The target was an unannotated protein from an Actinomycetes bacterium, possibly a single domain of it.

Target sequence (residues cited without a prefix): MDDSLVARVDLKADRKTRTLIVRSAHWEEQRPTDGVERLTAVVRDAAHWRGLENIVVEDWGDASRDLRRALG

Starting antibody Fv (heavy chain H: and light chain L:, each numbered sequentially): VH: EVQLVESGGGLVQPGGSLRLSCAASGFTVSLDLMHWVRQAPGKGLEWVASILAVIGTTSYADSVKGRFTISADTSKNTAYLQMNSLRAEDTAVYYCARGDDVTLYGGEYYSRIDYWGQGTLVTVSS VL: DIQMTQSPSSLSASVGDRVTITCRASQSISNYLAWYQQKPGKAPKLLIYSASTLQSGVPSRFSGSRSGTDFTLTISSLQPEDFATYYCQQIYSGVQTFGQGTKVEIK

Structure prediction before any mutation:
């Protein structure tokens, strides 16, 4: 994984609902210009690898709103 | 149900090699963060290595870097620890462990451990 | 590396006692701390994660809390099956460091 990722993301798989839950997302320091795009890609890849159909972003952390908006 | 069964432990002389296996059932090994954690007799827990095989990421404790290699075989749903250049201080029970809830930070993956195997004893002695 | 200092190293207690075990991190680790229980000859078992969240199936007499870099595991009323060694673990960054353990003994 790209070691330039500057966010901390907590991921939980809910296999009953086939959902990847982003429990929290935090920018660690200065958010890079393409930070939301990169974070969104990592989260989508994680859902894909685990065979999870849905992504839900919970409200914890200062990156969570941006991520939820970008995931649509 | 999730199960982890370690094997491959035994008695080996210093400088020798062993390969530990962790056969898993109830989940797909390559999709979760897998760990090896060891415990020397009468001592505490020491994290050794982790792998998230689907993306090929590994990490190691400094005490084993260059000597140990963690890997996984998706077709056998099995994780491995190849241990080379073994030393007396590597004597321990080796636990295979899983965490399916992960934290991603700095390009690295971290997890608590929600399932542990029963361990396999490695004894490094002349 | 983040050091996890656990105290006490051991304690003796009676069934029914309130037991408190402390872990101190050498730097901020937010709530990225887990507690494990290990009985002799057995693998560890997860009790608490995220500093205070109880793992499914763990009795409610176990609780965890955080104050800055100090983390506490509390057993509100010690039961015979709780005599064991307890470990904290940080999962914030780097080596996923364990504390050295706290052995809880009868009396």
């Amino acid at each position: 994984m790209d070691d330039s990722l500057v966010a901390r993301v907590d991921l939980k798989a809910d296999r009953k609902t086939r959902t990847l839950i982003v429990r929290s997302a935090h920018w660690e320091e200065q958010r890079p210009t393409d930070g939301v795009e990169r974070l969104t890609a990592v989260v989508r890849d994680a859902a894909h690898w685990r065979g999870l159909e849905n992504i839900v972003v919970e409200d914890w952390g200062d990156a969570s709103r941006d991520l939820r908006r970008a995931l649509g | 149900e999730v199960q982890l069964v370690e094997s491959g432990g035994g008695l080996v002389q210093p400088g020798g090699s062993l390969r530990l296996s962790c056969a898993a059932s109830g989940f797909t090994v390559s999709l979760d963060l897998m760990h090896w954690v060891r415990q020397a007799p009468g001592k505490g827990l020491e994290w050794v290595a982790s792998i998230l095989a689907v993306i090929g990421t590994t990490s190691y404790a400094d005490s084993v870097k260059g000597r140990f290699t963690i890997s996984a075989d998706t077709s056998k749903n099995t994780a491995y620890l190849q241990m080379n250049s073994l030393r007396a201080e590597d004597t321990a029970v080796y636990y295979c462990a899983r965490g399916d809830d992960v934290t991603l930070y700095g390009g690295e993956y971290y997890s608590r451990i929600d399932y542990w195997g029963q361990g396999t004893l490695v004894t490094v002695s002349s | 590396d983040i050091q996890m200092t656990q105290s006490p190293s051991s304690l003796s207690a009676s069934v029914g006692d309130r037991v408190t075990i402390t872990c101190r991190a050498s730097q901020s680790i937010s709530n990225y701390l887990a507690w494990y229980q290990q009985k002799p000859g057995k693998a560890p078992k997860l009790l608490i994660y995220s500093a205070s969240t109880l793992q499914s199936g763990v009795p409610s007499r176990f609780s965890g809390s955080r104050s800055g870099t100090d983390f506490t595991l509390t057993i509100s009323s010690l039961q015979p099956e709780d005599f064991a060694t307890y470990y904290c673990q940080q999962i914030y960054s780097g080596v996923q460091t364990f504390g050295q353990g706290t052995k809880v003994e009868i009396k």

All structures and binding effects here were computed rather than measured, and may be mistaken.

The first variant combined H:L104H and H:G106E in CDR-H3. H:L104 had packed against L5 and V42 and paired its backbone with V9, while H:G106 had grazed D3, L5 and A7. Together, the mutations lowered predicted affinity relative to the starting design, which remained the reference. No reliable pose emerged, but polar histidine may have suited the hydrophobic site poorly.

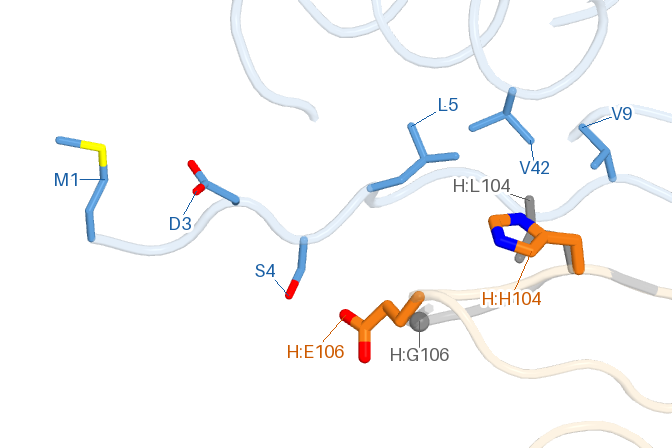
H:L104H and H:G106E near D3, L5, V9 and V42, with old side chains gray, new ones orange and target residues blue. The close-ups each come from a single predicted structure, whose polar contacts are dashed; the description keeps to bonds found in a majority of the models.

H:I55V shortened a CDR-H2 residue that rested on W49. The predicted verdict was roughly neutral, and the mutation was not kept. Valine still reached W49, so the extra methyl group seemed dispensable.

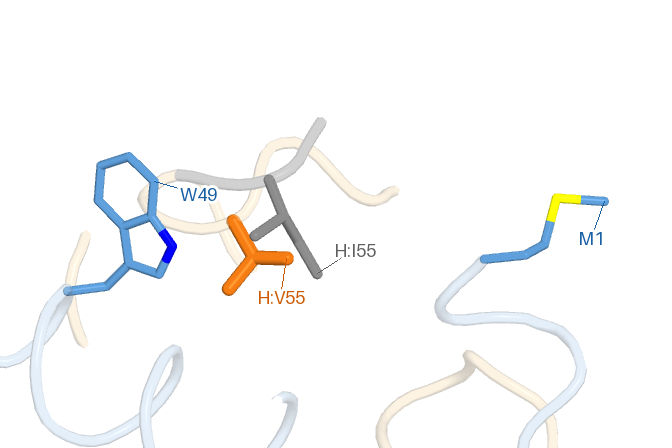
H:I55V beside M1 and W49.

H:L31I altered a CDR-H1 residue that brushed W49 and R50, and L:Y92L replaced a CDR-L3 tyrosine that held R8 through packing and a backbone hydrogen bond. Introducing both lowered computed affinity. The complex could not be modelled confidently, leaving the cause open.

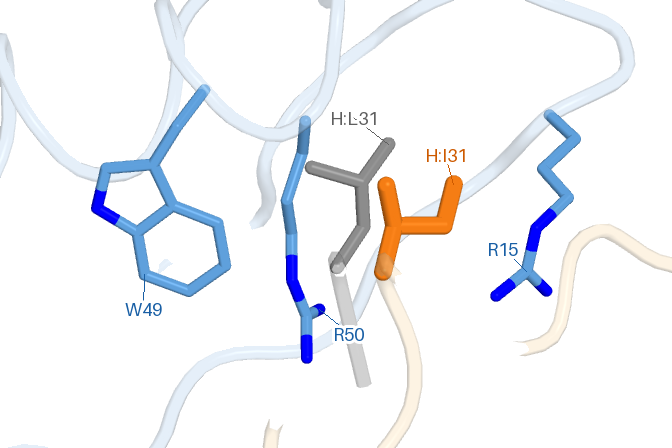
H:L31I near R15, W49 and R50.

H:V102A, H:L104V and H:Y105I changed the stretch of CDR-H3 paired with a target strand. The old side chains had touched L11, L5 and V42, and R8 and E28, respectively. With all three made, recognition was expected to deteriorate sharply. There was no dependable pose, though shrinking three packing residues plausibly removed too much contact surface.

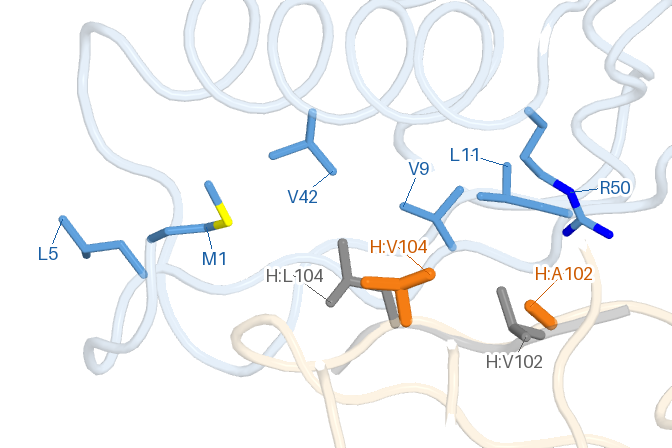
H:L104V and H:V102A among L5, V9, L11 and V42.

H:D100N removed the charge from a CDR-H3 residue whose backbone hydrogen-bonded to R50. It left the modelled interaction about the same and was not adopted. The bond persisted, as one that needs no particular side chain might.

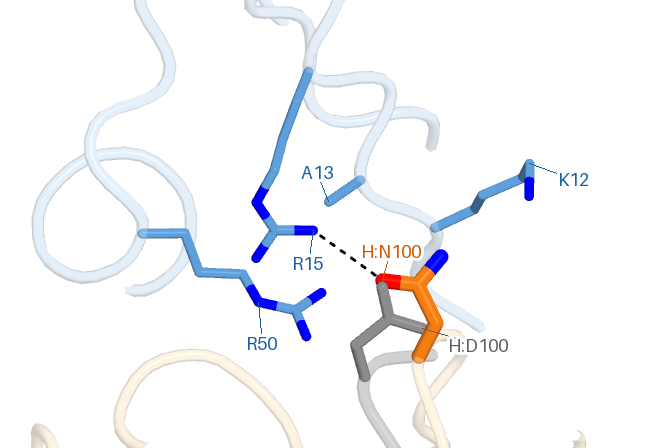
H:D100N near K12, A13, R15 and R50.

H:L31I, at the fringe of W49 and R50, was next paired with L:Y32T in CDR-L1, where tyrosine had packed against R8 and D10 and hydrogen-bonded to D10. Against the reference, predicted binding was judged worse. No trustworthy pose resulted. Threonine may have lacked the necessary reach, but its effect was not isolated.

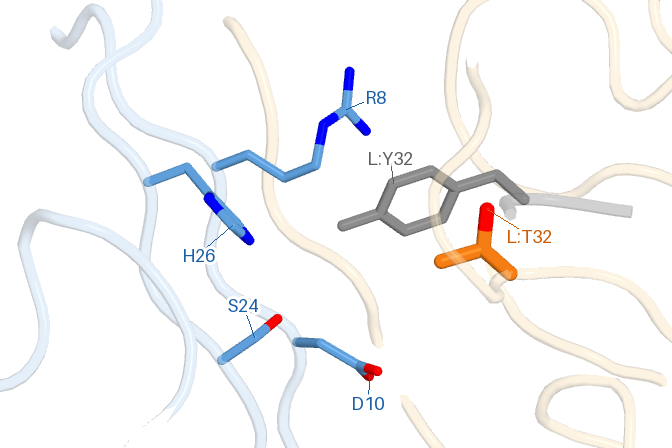
L:Y32T near R8, D10, S24 and H26.

H:L31D put an acid in place of the leucine that skimmed W49 and R50. This kept predicted affinity essentially unchanged, and the reference stood. Aspartate packed against R15 and formed a salt bridge with it, its backbone bonded to R50, and H:D100 gained a bridge to K12. Losses may have cancelled these gains, since H:D32 gave up its own bridge to R15 and H:V102 its packing against L11.

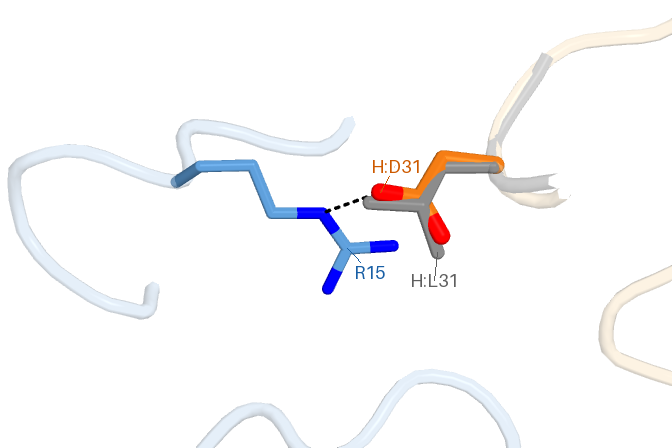
H:L31D beside R15, with the old binder laid onto the new pose.

H:L31D was then combined with H:D101E and H:V102I. H:D101 had formed a salt bridge with K12, and H:V102 had met L11 through both backbone and side chain. The computed verdict was strongly favorable, and this variant became the reference.

H:D31 again engaged R15 and R50, while H:E101 bridged to R23 despite lying near the acidic D10, and H:D100 took over K12. H:I102 kept the backbone pairing, and H:L104 traded L5 for packing against V9 and L11. The longer glutamate may have let the loop engage more basic residues and seat better, but no single mutation could be credited.

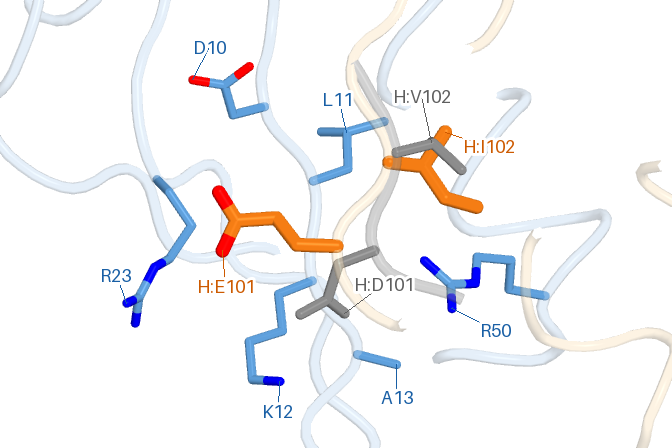
H:D101E and H:V102I among D10, L11, K12, R23 and R50.

H:D31S removed an acid bridged to R15, and H:L104M replaced the leucine lying against V9 and L11. Introducing the pair raised predicted affinity, and both were carried into the reference. Serine hydrogen-bonded to R15, and methionine reached V42 while retaining V9 and L11. H:I102 also gained W49 and R50, and H:Y105 gained V6. Flexible methionine may have filled the hydrophobic space between strand and helix more fully, with serine sufficing at R15.

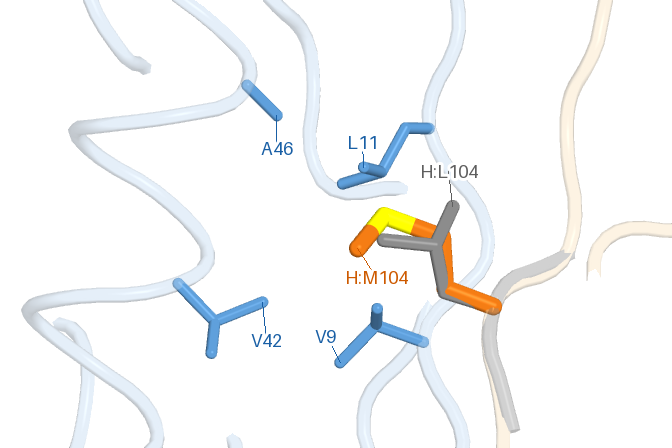
H:L104M among V9, L11, V42 and A46.

H:E101D and H:T103S shortened two side chains. Glutamate had touched K12 and bridged to R23, and threonine had packed against R8 and hydrogen-bonded to D10. With these made, recognition was predicted to deteriorate. The R23 bridge survived and serine bonded to R8 and D10, but their packing against K12 and R8 disappeared, as did the loop's contacts with V42 and V6. Polar bonds apparently did not replace a close fit.

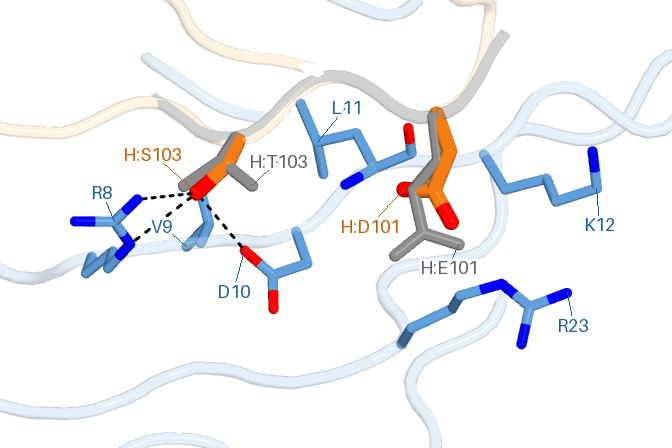
H:E101D and H:T103S near R8, D10, K12 and R23.

H:I55P came with L:Y92L. The isoleucine had touched M1 and W49, while the tyrosine had held R8 and hydrogen-bonded to E28. The pair greatly weakened the modelled interaction. Proline made no stable contact, leucine only grazed R8, and H:L52 and H:I102 both lost W49. Loosening two separate patches probably explained the size of the drop.

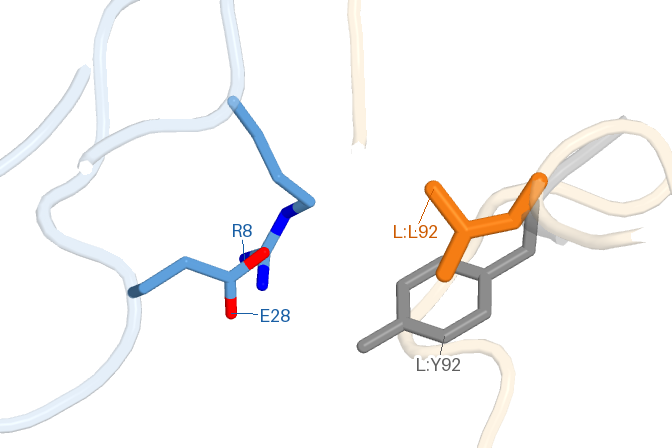
L:Y92L beside R8 and E28.

Another variant carried H:S31F, H:I102E and H:T103S. Serine had bonded to R15, isoleucine had rested on W49 and R50, and threonine had contacted R8 and D10. Its computed binding was judged far worse than that of the reference. Phenylalanine packed against R15 and glutamate bridged to R50, but H:D32 lost its bridges to both arginines and H:L52 lost W49. The new residues may have displaced more useful contacts than they supplied.

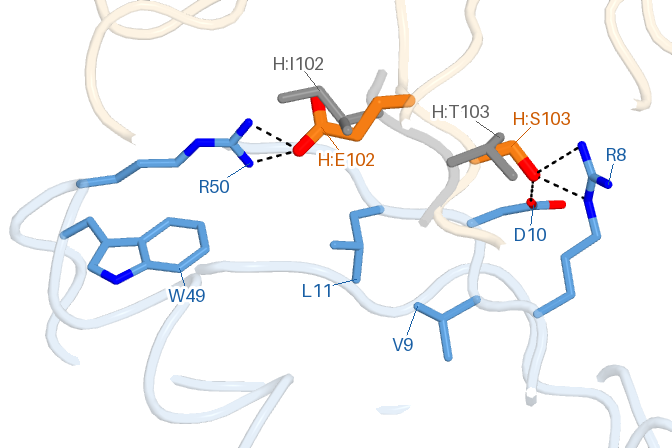
H:I102E and H:T103S among R8, D10, L11, W49 and R50.

H:S31L and H:I55V replaced the serine bonded to R15 and the isoleucine touching M1 and W49. Their effect was to lower predicted affinity. The R15 bond and M1 contact vanished, and H:I102 lost its packing against W49 and R50. Since H:I55V alone had been neutral, suspicion fell on leucine, although that comparison used an earlier reference.

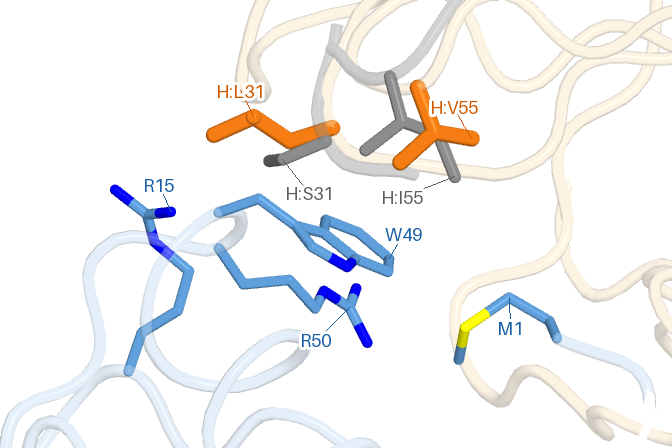
H:S31L and H:I55V near M1, R15, W49 and R50.

L:Y92E placed an acid where tyrosine had contacted R8 and E28. The predicted verdict was unfavorable. Glutamate added a salt bridge to R8 but lost the E28 hydrogen bond, while H:M104 lost V42 and H:Y105 lost V6. A neutral aromatic residue seemed better suited to a site with both basic and acidic neighbors.

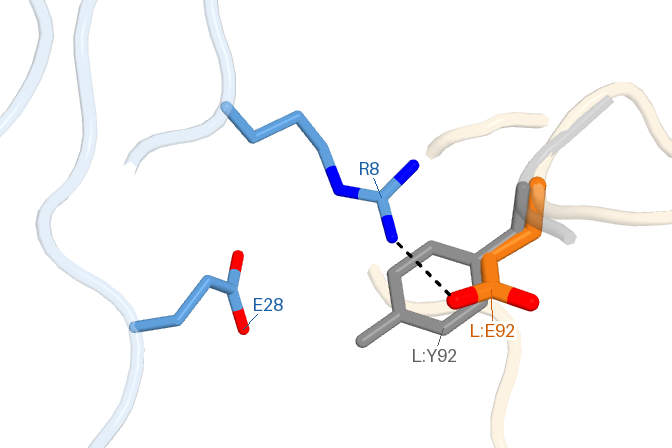
L:Y92E beside R8 and E28.

H:E101H and H:I102W changed the glutamate bridged to R23 and the isoleucine lying against W49 and R50. Introducing them greatly lowered expected affinity. Without a credible pose, the lost negative charge and crowding by tryptophan remained only possible explanations.

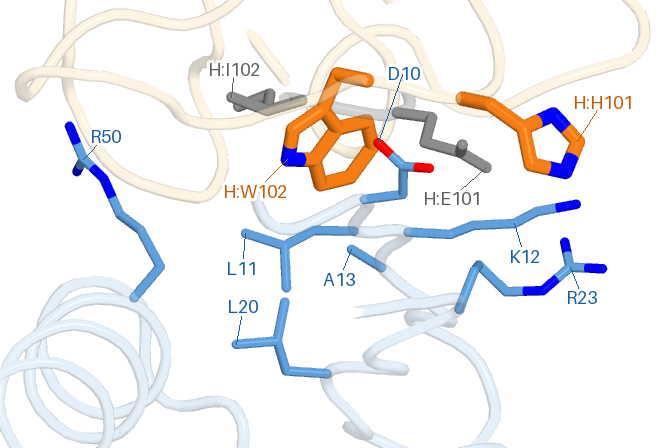
H:I102W and H:E101H among L11, K12, R23 and R50.

H:D100N was tried again, now that the aspartate bridged to K12 in addition to its backbone bond with R50. With the mutation made here, recognition was predicted to improve, and the variant became the reference. Asparagine packed against A13 and hydrogen-bonded to its backbone, and H:R112 no longer sat close to the like-charged K12. These changes apparently outweighed losing the bridge and the H:I102 contact with W49. The A13 contacts had not appeared in the earlier, neutral attempt, suggesting that the benefit depended on the surrounding mutations.

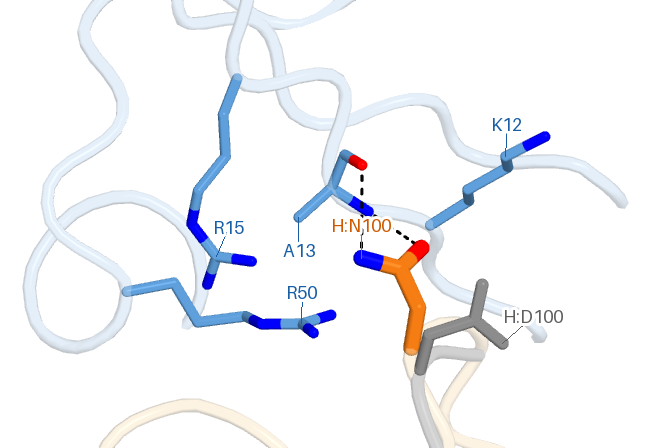
H:D100N near K12, A13, R15 and R50.

L:Y32D replaced the tyrosine that lay across R8 and D10 and hydrogen-bonded to D10. It greatly weakened the predicted interaction. Aspartate formed a salt bridge with R8 but preserved none of the ring's packing or its bond to D10. That loss, perhaps compounded by repulsion from D10, likely outweighed the new charge pair.

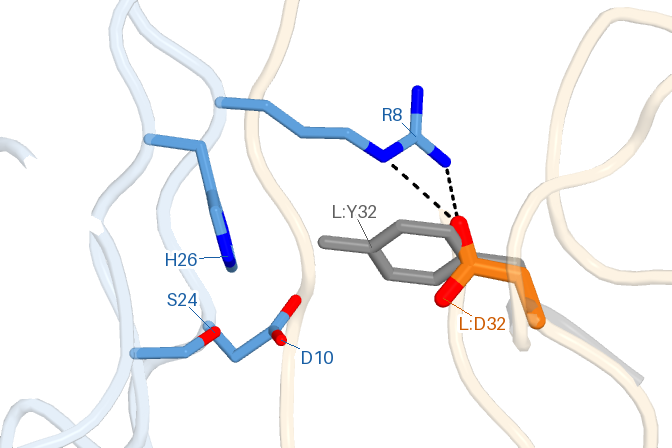
L:Y32D near R8, D10, S24 and H26.

The best design overall carried H:L31S, H:D100N, H:D101E, H:V102I and H:L104M, with the light chain unchanged. It was predicted to bind far better than the start, and its interface was modelled with confidence.

Final sequence: VH: EVQLVESGGGLVQPGGSLRLSCAASGFTVSSDLMHWVRQAPGKGLEWVASILAVIGTTSYADSVKGRFTISADTSKNTAYLQMNSLRAEDTAVYYCARGNEITMYGGEYYSRIDYWGQGTLVTVSS VL: DIQMTQSPSSLSASVGDRVTITCRASQSISNYLAWYQQKPGKAPKLLIYSASTLQSGVPSRFSGSRSGTDFTLTISSLQPEDFATYYCQQIYSGVQTFGQGTKVEIK

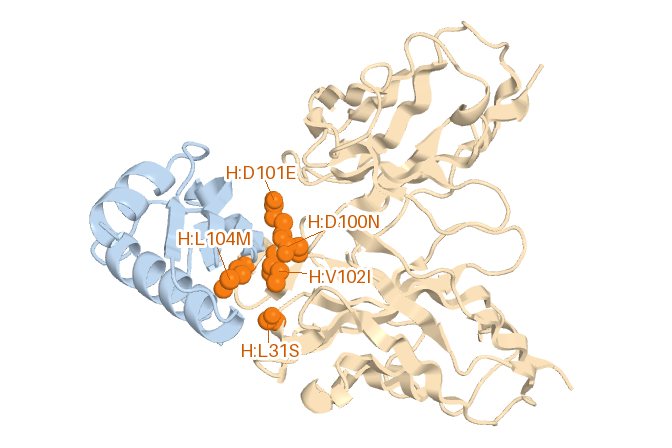
The whole final complex, with the target pale blue, the binder pale orange and side chains that differ from the start as orange spheres.

Taken together, the predictions favored a CDR-H3 that paired its backbone with V9 and L11 and fitted closely around that strand. The preferred side chains were an amide at H:100 for A13, a long acid at H:101 for R23, a medium-sized hydrophobic residue at H:102, threonine at H:103 for R8 and D10, and methionine at H:104 for V9, L11 and V42. Tyrosine at H:105 extended the packing to V6 and E28. Most of these preferences were inferred from combined mutations.

Around that core, the models favored tyrosines at L:32 and L:92 against R8, a small polar residue at H:31 for R15, an acid at H:32 bridging R15 and R50, and hydrophobic residues at H:52, H:54 and H:55 against W49. They disfavored variants that shrank the central CDR-H3 side chains, put charge or great bulk at H:102, or replaced either light-chain tyrosine. Even on this arginine-rich surface, a new salt bridge did not improve predicted binding when it came at the cost of one of those aromatic rings.